Interviewer: The target is phosphoribosylpyrophosphate synthetase from Saprospiraceae, possibly a single domain of it.

Target sequence: MILDKYDTLMVAVDDLTAKGYTDTFKARKQVVEALYAKQEFDPEDLRIVKTYRFDGMTNPSDDVELFAIMANDGTMGTLVHSYGAEEDQNADMIKKIKFA

Starting minibinder sequence: QNEEELKRIKDKFLEELPDQPEEAKEFLEELIDQKESGKFSKKKAEEKFRKFIRGFRGSRRYILMILFRRLIKLLQ

This is the structural model for those sequences.
């Protein structure tokens, strides 16, 4: 059972990994990629199981959000999204992923 | 096998650095050399990674941190 809160992002990732969320997702323009499994998913095939927010330093652009995600084929992993200008993931793609 | 997983982690690590992969390659090769020679130290690897990661921000920094943790598990 995954927790409602974690103290830091890396603690969350470690615990989620231990609980089966072992892949890492990256939102591209046309697909969501599971980096470790080398698989591509349409956002309709994914569900967000839980979200976690971690405050950065004093700058809100350093805040990150962590998503625990499950795919229809049983693939489980996490997606980290930063709100900073150097984020290279597609935010519109992330918004297409529905909550479980 | 561990060797296939190591290759995948190396490849994904380098994919996060498309512009200047030489520093990442040197970092990864040094860790692997240390493992093969029996000289691997988790603490020293973490110190080197901390210096390496200072140049990154946003989700890329965290993706690299996640990949590094997987790498360390394989090398221990």
């Amino acid at each position: 059972m995954i927790l409602d809160k974690y103290d830091t992002l890396m603690v969350a990732v470690d615990d989620l990994t231990a609980k089966g969320y072992t892949d890492t997702f990256k939102a591209r323009k046309q697909v969501v990629e599971a980096l470790y499994a080398k698989q591509e998913f349409d956002p309709e095939d994914l569900r967000i199981v839980k979200t976690y927010r971690f405050d950065g330093m004093t700058n809100p652009s350093d805040d990150v959000e962590l998503f625990a995600i499950m795919a229809n084929d049983g693939t489980m992993g996490t997606l980290v999204h930063s709100y900073g200008a150097e984020e290279d993931q597609n935010a519109d793609m992330i918004k297409k992923i529905k909550f479980a | 096998q561990n060797e296939e997983e190591l290759k995948r982690i190396k490849d994904k690590f380098l994919e996060e650095l498309p512009d200047q992969p030489e520093e990442a390659k040197e970092f990864l090769e040094e860790l692997i050399d240390q493992k093969e020679s029996g000289k691997f130290s988790k603490k020293k690897a973490e110190e080197k990674f901390r210096k390496f990661i200072r140049g990154f921000r946003g989700s890329r920094r965290y993706i690299l941190m996640i990949l590094f943790r997987r790498l360390i598990k394989l090398l221990q």

Designer: All structures and outcomes here are computed, not measured by experiment.

Interviewer: Consider R69H in the binder's fourth helix. Does it raise, lower, or preserve binding to the target?

Designer: Preserves it, by prediction, so the starting design remains our template. Arg69 lies against the target's Met10 and forms a salt bridge with its Asp14. Histidine keeps the Met10 contact and hydrogen-bonds to Asp14, while the binder's Lys73 gains a salt bridge to that aspartate, which may compensate.

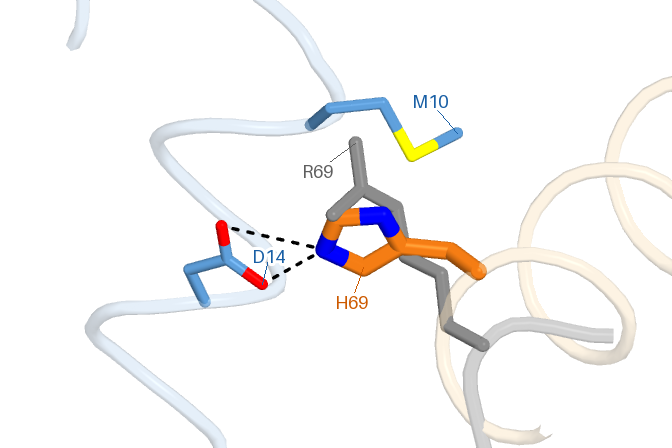
R69H beside the target's Met10 and Asp14, with the old side chain gray, the new one orange and target residues blue. The close-ups each come from a single predicted structure, whose polar contacts are dashed; the description keeps to bonds found in a majority of the models.

Interviewer: Tell me whether R70K, next along that helix, affects how the binder binds.

Designer: It doesn't appear to in the model, and the template stands. Arg70 hydrogen-bonds to the backbone of the target's Thr22 and rests against its Tyr36. Lysine loses the ring contact but keeps the hydrogen bond, suggesting that a long, positively charged donor is enough.

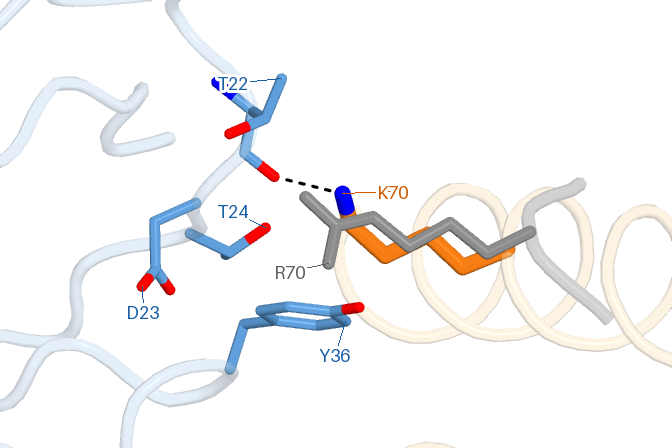
R70K with the target's Thr22, Thr24 and Tyr36.

Interviewer: Gain, loss or no change from R70Y?

Designer: A predicted loss, so it is dropped. The mutant cannot be placed reliably on the target, leaving no contacts to interpret. A rigid, neutral ring may be a poor substitute for the flexible chains that reach the target's Thr22 backbone.

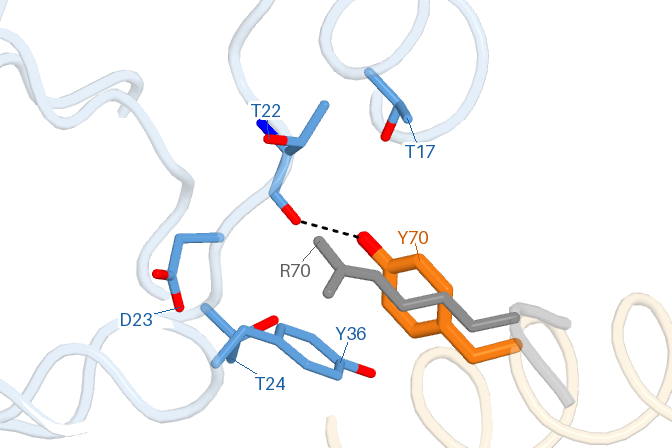
R70Y with the target's Thr17, Thr22, Thr24 and Tyr36.

Interviewer: Consider I63S/M65T, both in helix 4. Does the pair raise, lower, or preserve binding?

Designer: Lowers it, the model says, and neither is kept. In the template, Ile63 grazes the target's Thr24, Lys26 and Leu35, and Met65 lies against its Met10. The mutant's binding mode is uncertain. Trading hydrophobic side chains for small polar ones plausibly costs packing, but I can't apportion the blame.

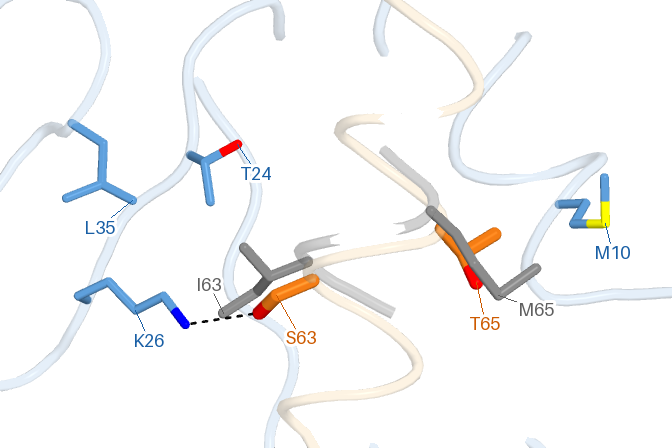
I63S/M65T with the target's Met10, Thr24, Lys26 and Leu35.

Interviewer: Does K12I, in helix 1, affect binding?

Designer: It seems to: predicted binding improves greatly, and this becomes the template. Lys12 has a salt bridge with the target's Glu33 and touches its Leu35. Isoleucine gives up the bridge and nestles against both Leu35 and Tyr36. The binder's Glu16 also gains contact with the target's Lys26 and a salt bridge to its Arg28. Covering the hydrophobic patch is probably worth more than the original charge pair.

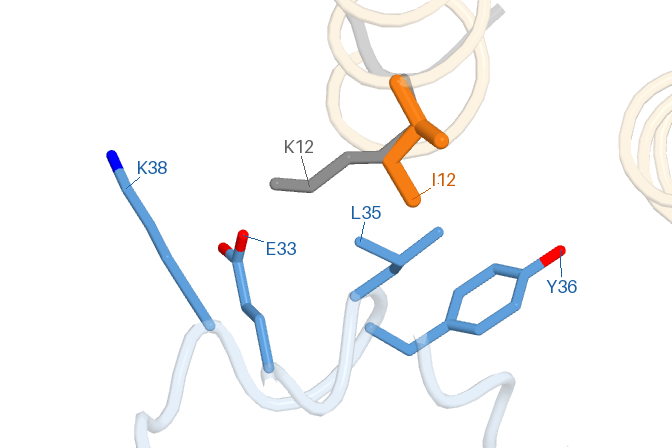
K12I with the target's Glu33, Leu35 and Tyr36.

Interviewer: Gain, loss or no change from Q20H/E29D?

Designer: No change is predicted, so the template stays. Binder position 20 is in a loop and position 29 in helix 2, and neither makes lasting contact with the target before or after.

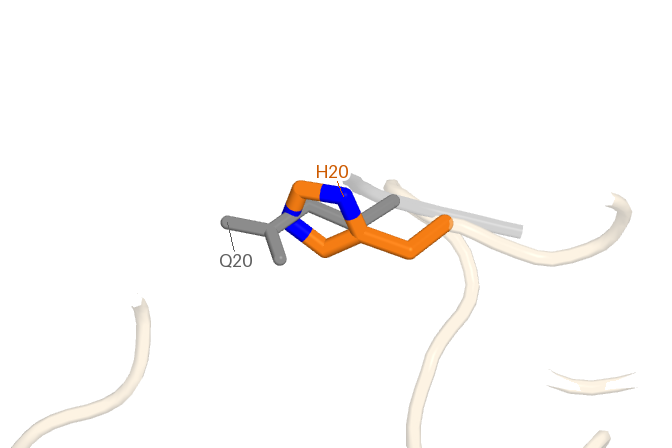
Q20H, with no target residue near enough to draw.

Interviewer: Consider I63T alone. Does it raise, lower, or preserve binding?

Designer: Lowers it, by prediction, so Ile63 stays. In this template it sits against the target's Thr24, which the shorter, more polar threonine only brushes. Together with the mutant containing serine here, that suggests the position needs hydrophobic bulk.

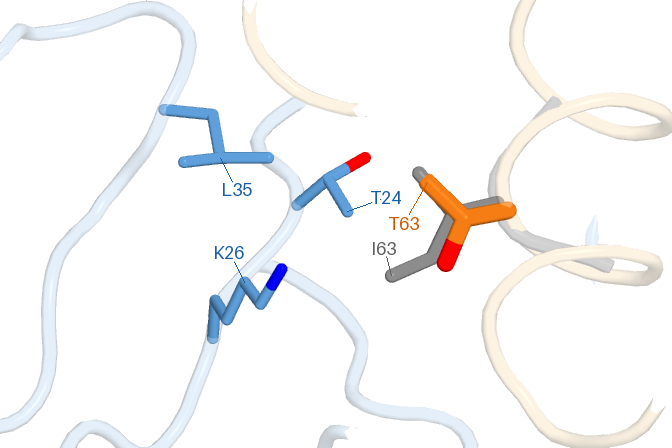
I63T with the target's Thr24, Lys26 and Leu35.

Interviewer: Tell me whether E5F, early in helix 1, affects binding.

Designer: It seems to: modelled binding weakens, and it is discarded. Glu5 has no stable target contact, whereas phenylalanine reaches the target's Tyr36. Helix 4's contacts rearrange, though: Ser59 leaves the target's Val80, and Ile66 trades its Met10 for Val80. The new ring may disturb the wider fit, although the contacts don't settle the cause.

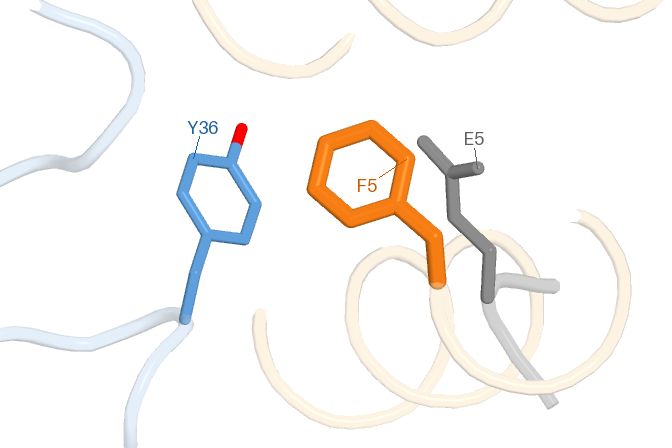
E5F with the target's Tyr36.

Interviewer: Gain, loss or no change from Y62F, in helix 4?

Designer: No computed change, so the template keeps tyrosine. Both rings lie against the target's Leu9, Val64 and Val80. The hydroxyl appears dispensable on this hydrophobic surface.

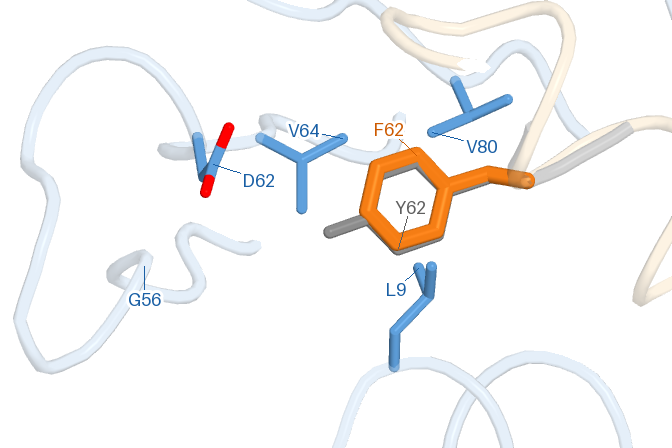
Y62F with the target's Leu9, Val64 and Val80.

Interviewer: Consider R57A, in the loop before helix 4. Does it raise, lower, or preserve binding?

Designer: Preserves it in the prediction, and the template is unchanged. Arg57 touches the target's Glu86 without forming a salt bridge, and alanine touches it too. The long charged chain seems to add little.

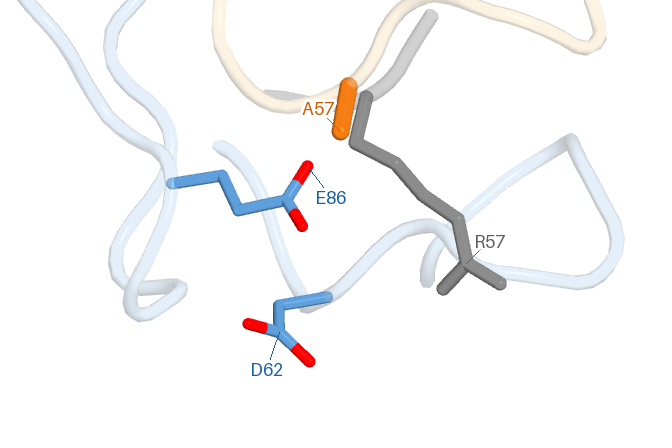
R57A with the target's Asp62 and Glu86.

Interviewer: Does G58R/R69Y affect binding?

Designer: It seems to: predicted binding weakens sharply, and both are dropped. The loop's Gly58 only skims the target's Ser82 and Glu87, while arginine forms a salt bridge with its Asp62. Tyr69 keeps the target's Met10 but loses the bridge to Asp14. The whole binder shifts, and its Glu16 loses the bridge to the target's Arg28. New charge pairs evidently don't guarantee a better fit, though this mutant can't separate the two mutations.

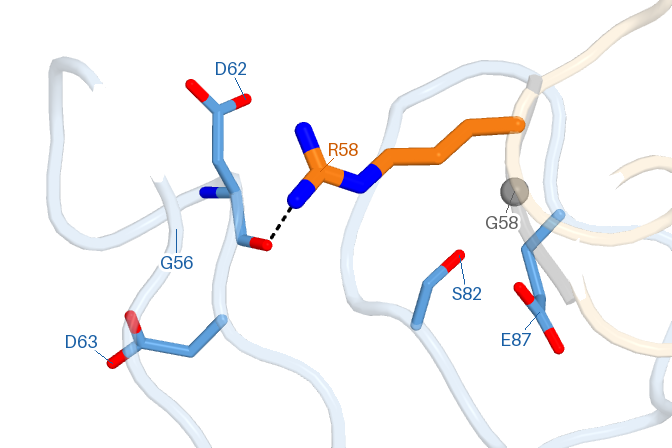
G58R with the target's Asp62, Ser82 and Glu87.

Interviewer: Gain, loss or no change from R57K?

Designer: No change, as computed, so Arg57 remains. Lysine touches the target's Glu86 just as arginine and alanine do, which again suggests a tolerant position.

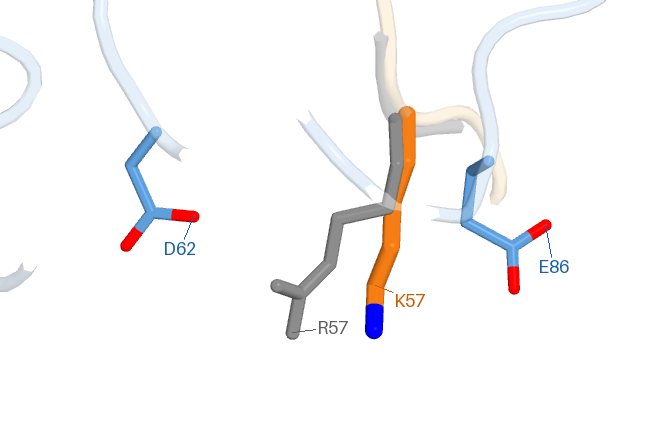
R57K with the target's Asp62 and Glu86.

Interviewer: Consider S59T, near the start of helix 4. Does it raise, lower, or preserve binding?

Designer: Raises it, by prediction, giving a new template. Ser59 touches the target's Val80 and hydrogen-bonds to its Glu87 and Gln89. Threonine still bonds to Glu87, adds a bond to the Ser82 backbone and leans against Gln89. Elsewhere, the binder's Ile9, Ile63 and Ile66 gain contact with the target's Tyr36, Lys26 and Val80, respectively. The added methyl may seat the helix more snugly while the hydroxyl serves the polar surroundings.

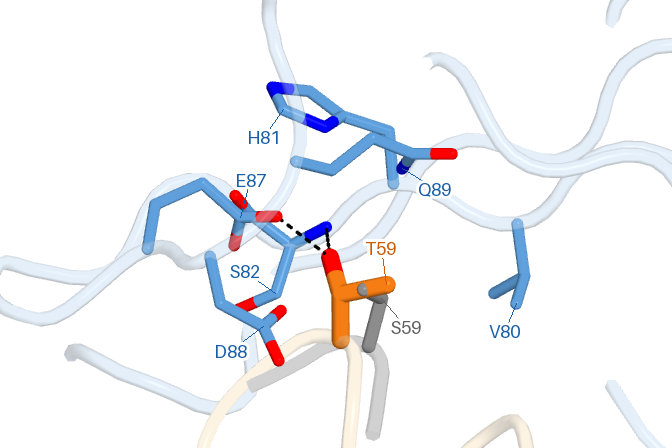
S59T with the target's Val80, Ser82, Glu87 and Gln89.

Interviewer: Tell me whether R69Y by itself affects binding.

Designer: It seems to: binding weakens in the model, so Arg69 stays. Tyrosine retains the target's Met10 but loses all contact with its Asp14. Histidine, which was tolerated, kept a polar link to Asp14, so that link probably matters. R69Y may therefore explain part of the G58R/R69Y loss, although the template differs.

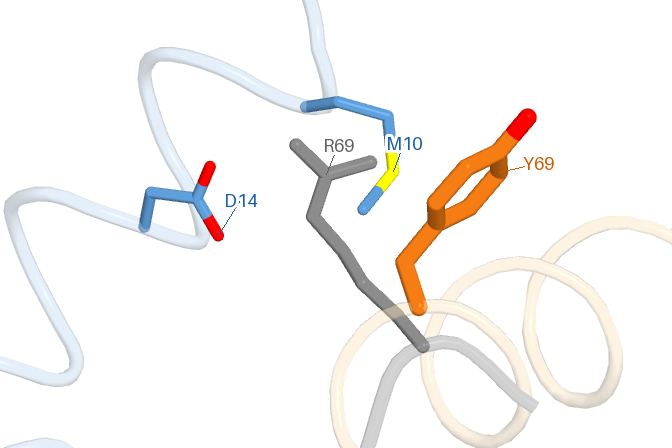
R69Y with the target's Met10 and Asp14.

Interviewer: Gain, loss or no change from R70M?

Designer: Loss, the model predicts, and it isn't kept. Arg70 here hydrogen-bonds to the target's Thr22 backbone and to Tyr36, and lies against that ring. Methionine merely grazes Thr22 and Thr24. It is long and flexible but cannot donate a hydrogen bond, so length alone seems insufficient.

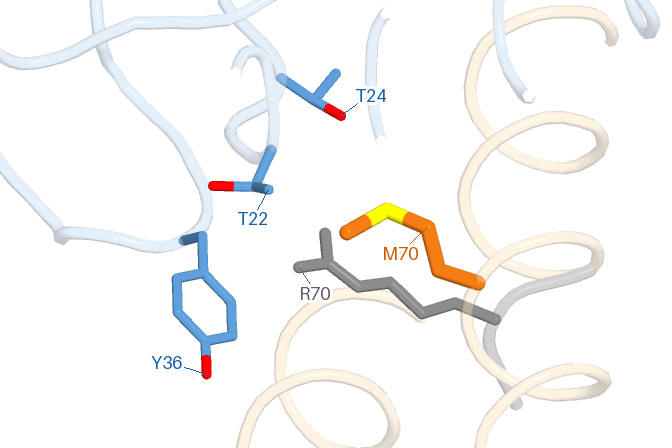
R70M with the target's Thr22, Thr24 and Tyr36.

Interviewer: Consider I9T/Y62L, in helices 1 and 4. Does the pair raise, lower, or preserve binding?

Designer: Raises it, as modelled, and both enter the template. Thr9 keeps isoleucine's contact with the target's Tyr36 and adds a hydrogen bond to it. Leu62 gives up tyrosine's contact with the target's Leu9 and its hydrogen bond to the Asp62 backbone, but keeps Val64 and Val80 and adds Ser82. The new hydrogen bond or leucine's fit could be responsible, since neither mutation appears alone.

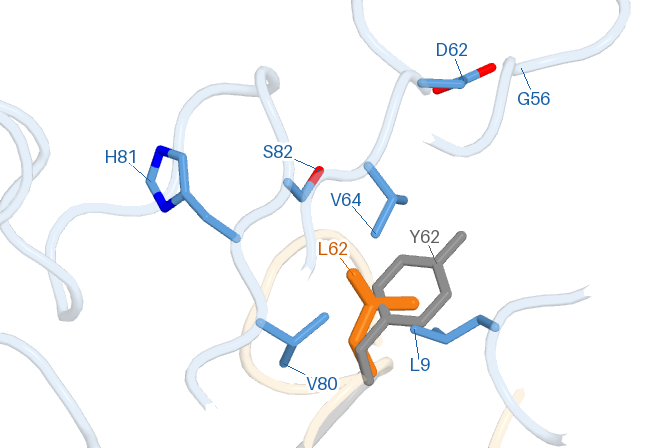
Y62L with the target's Leu9, Val64, Val80 and Ser82.

Interviewer: Does R69H affect binding on this template?

Designer: It doesn't appear to in the prediction, so arginine is retained. Histidine again touches the target's Met10 and replaces the Asp14 salt bridge with a hydrogen bond, supporting the idea that either polar link will do.

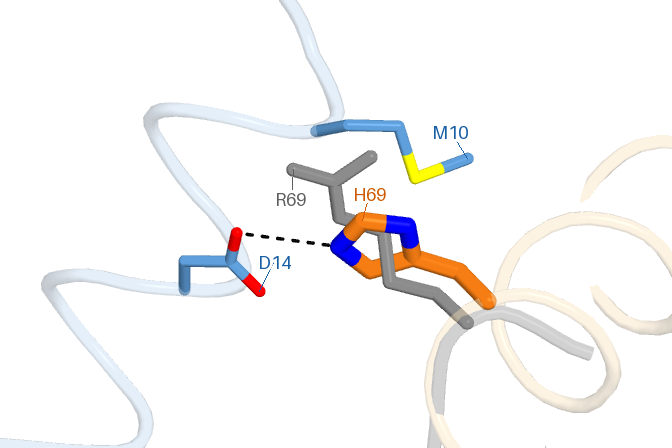
R69H with the target's Met10 and Asp14.

Interviewer: Which design comes out best overall?

Designer: The one carrying I9T/K12I/S59T/Y62L. It is predicted to bind far better than the starting design, and its interface is modelled with confidence.

Final sequence: QNEEELKRTKDIFLEELPDQPEEAKEFLEELIDQKESGKFSKKKAEEKFRKFIRGFRGTRRLILMILFRRLIKLLQ

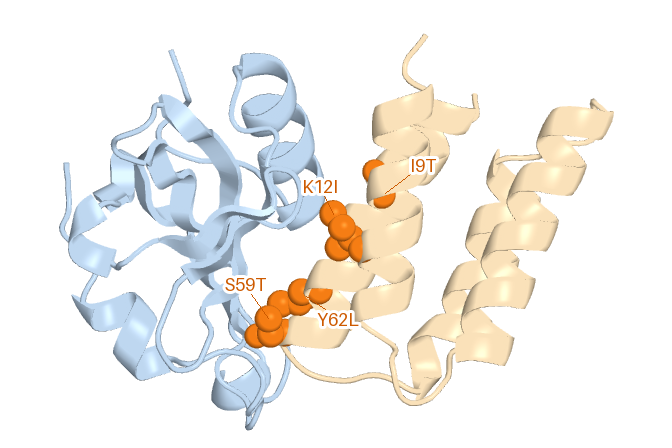
The whole final complex, with the target pale blue, the binder pale orange and side chains that differ from the start as orange spheres.

Interviewer: What does this target want from a binder?

Designer: The predictions favor hydrophobic contacts bordered by well-placed polar groups. In helix 1, they favor isoleucine at 12 against the target's Leu35 and Tyr36. Thr9 also engages Tyr36, and Glu16 pairs with the target's Lys26.

In helix 4, they favor threonine at 59 beside the target's Ser82 and Gln89, a hydrophobic residue at 62 over its Val64 and Val80, and isoleucine's bulk at 63. Leu62 and Thr9 are supported only as a pair. Met65 and Ile66 extend the packing to the target's Met10 and Val13. Position 69 suits arginine or histidine, reaching the target's Asp14, and position 70 suits arginine or lysine, donating a hydrogen bond to its Thr22 backbone. Binder positions 20, 29 and 57 look tolerant of the changes tried.

The predictions argue against small polar residues at 63, tyrosine at 69, tyrosine or methionine at 70, and phenylalanine at 5. Arginine at 58 is suspect too, though it appears only alongside R69Y.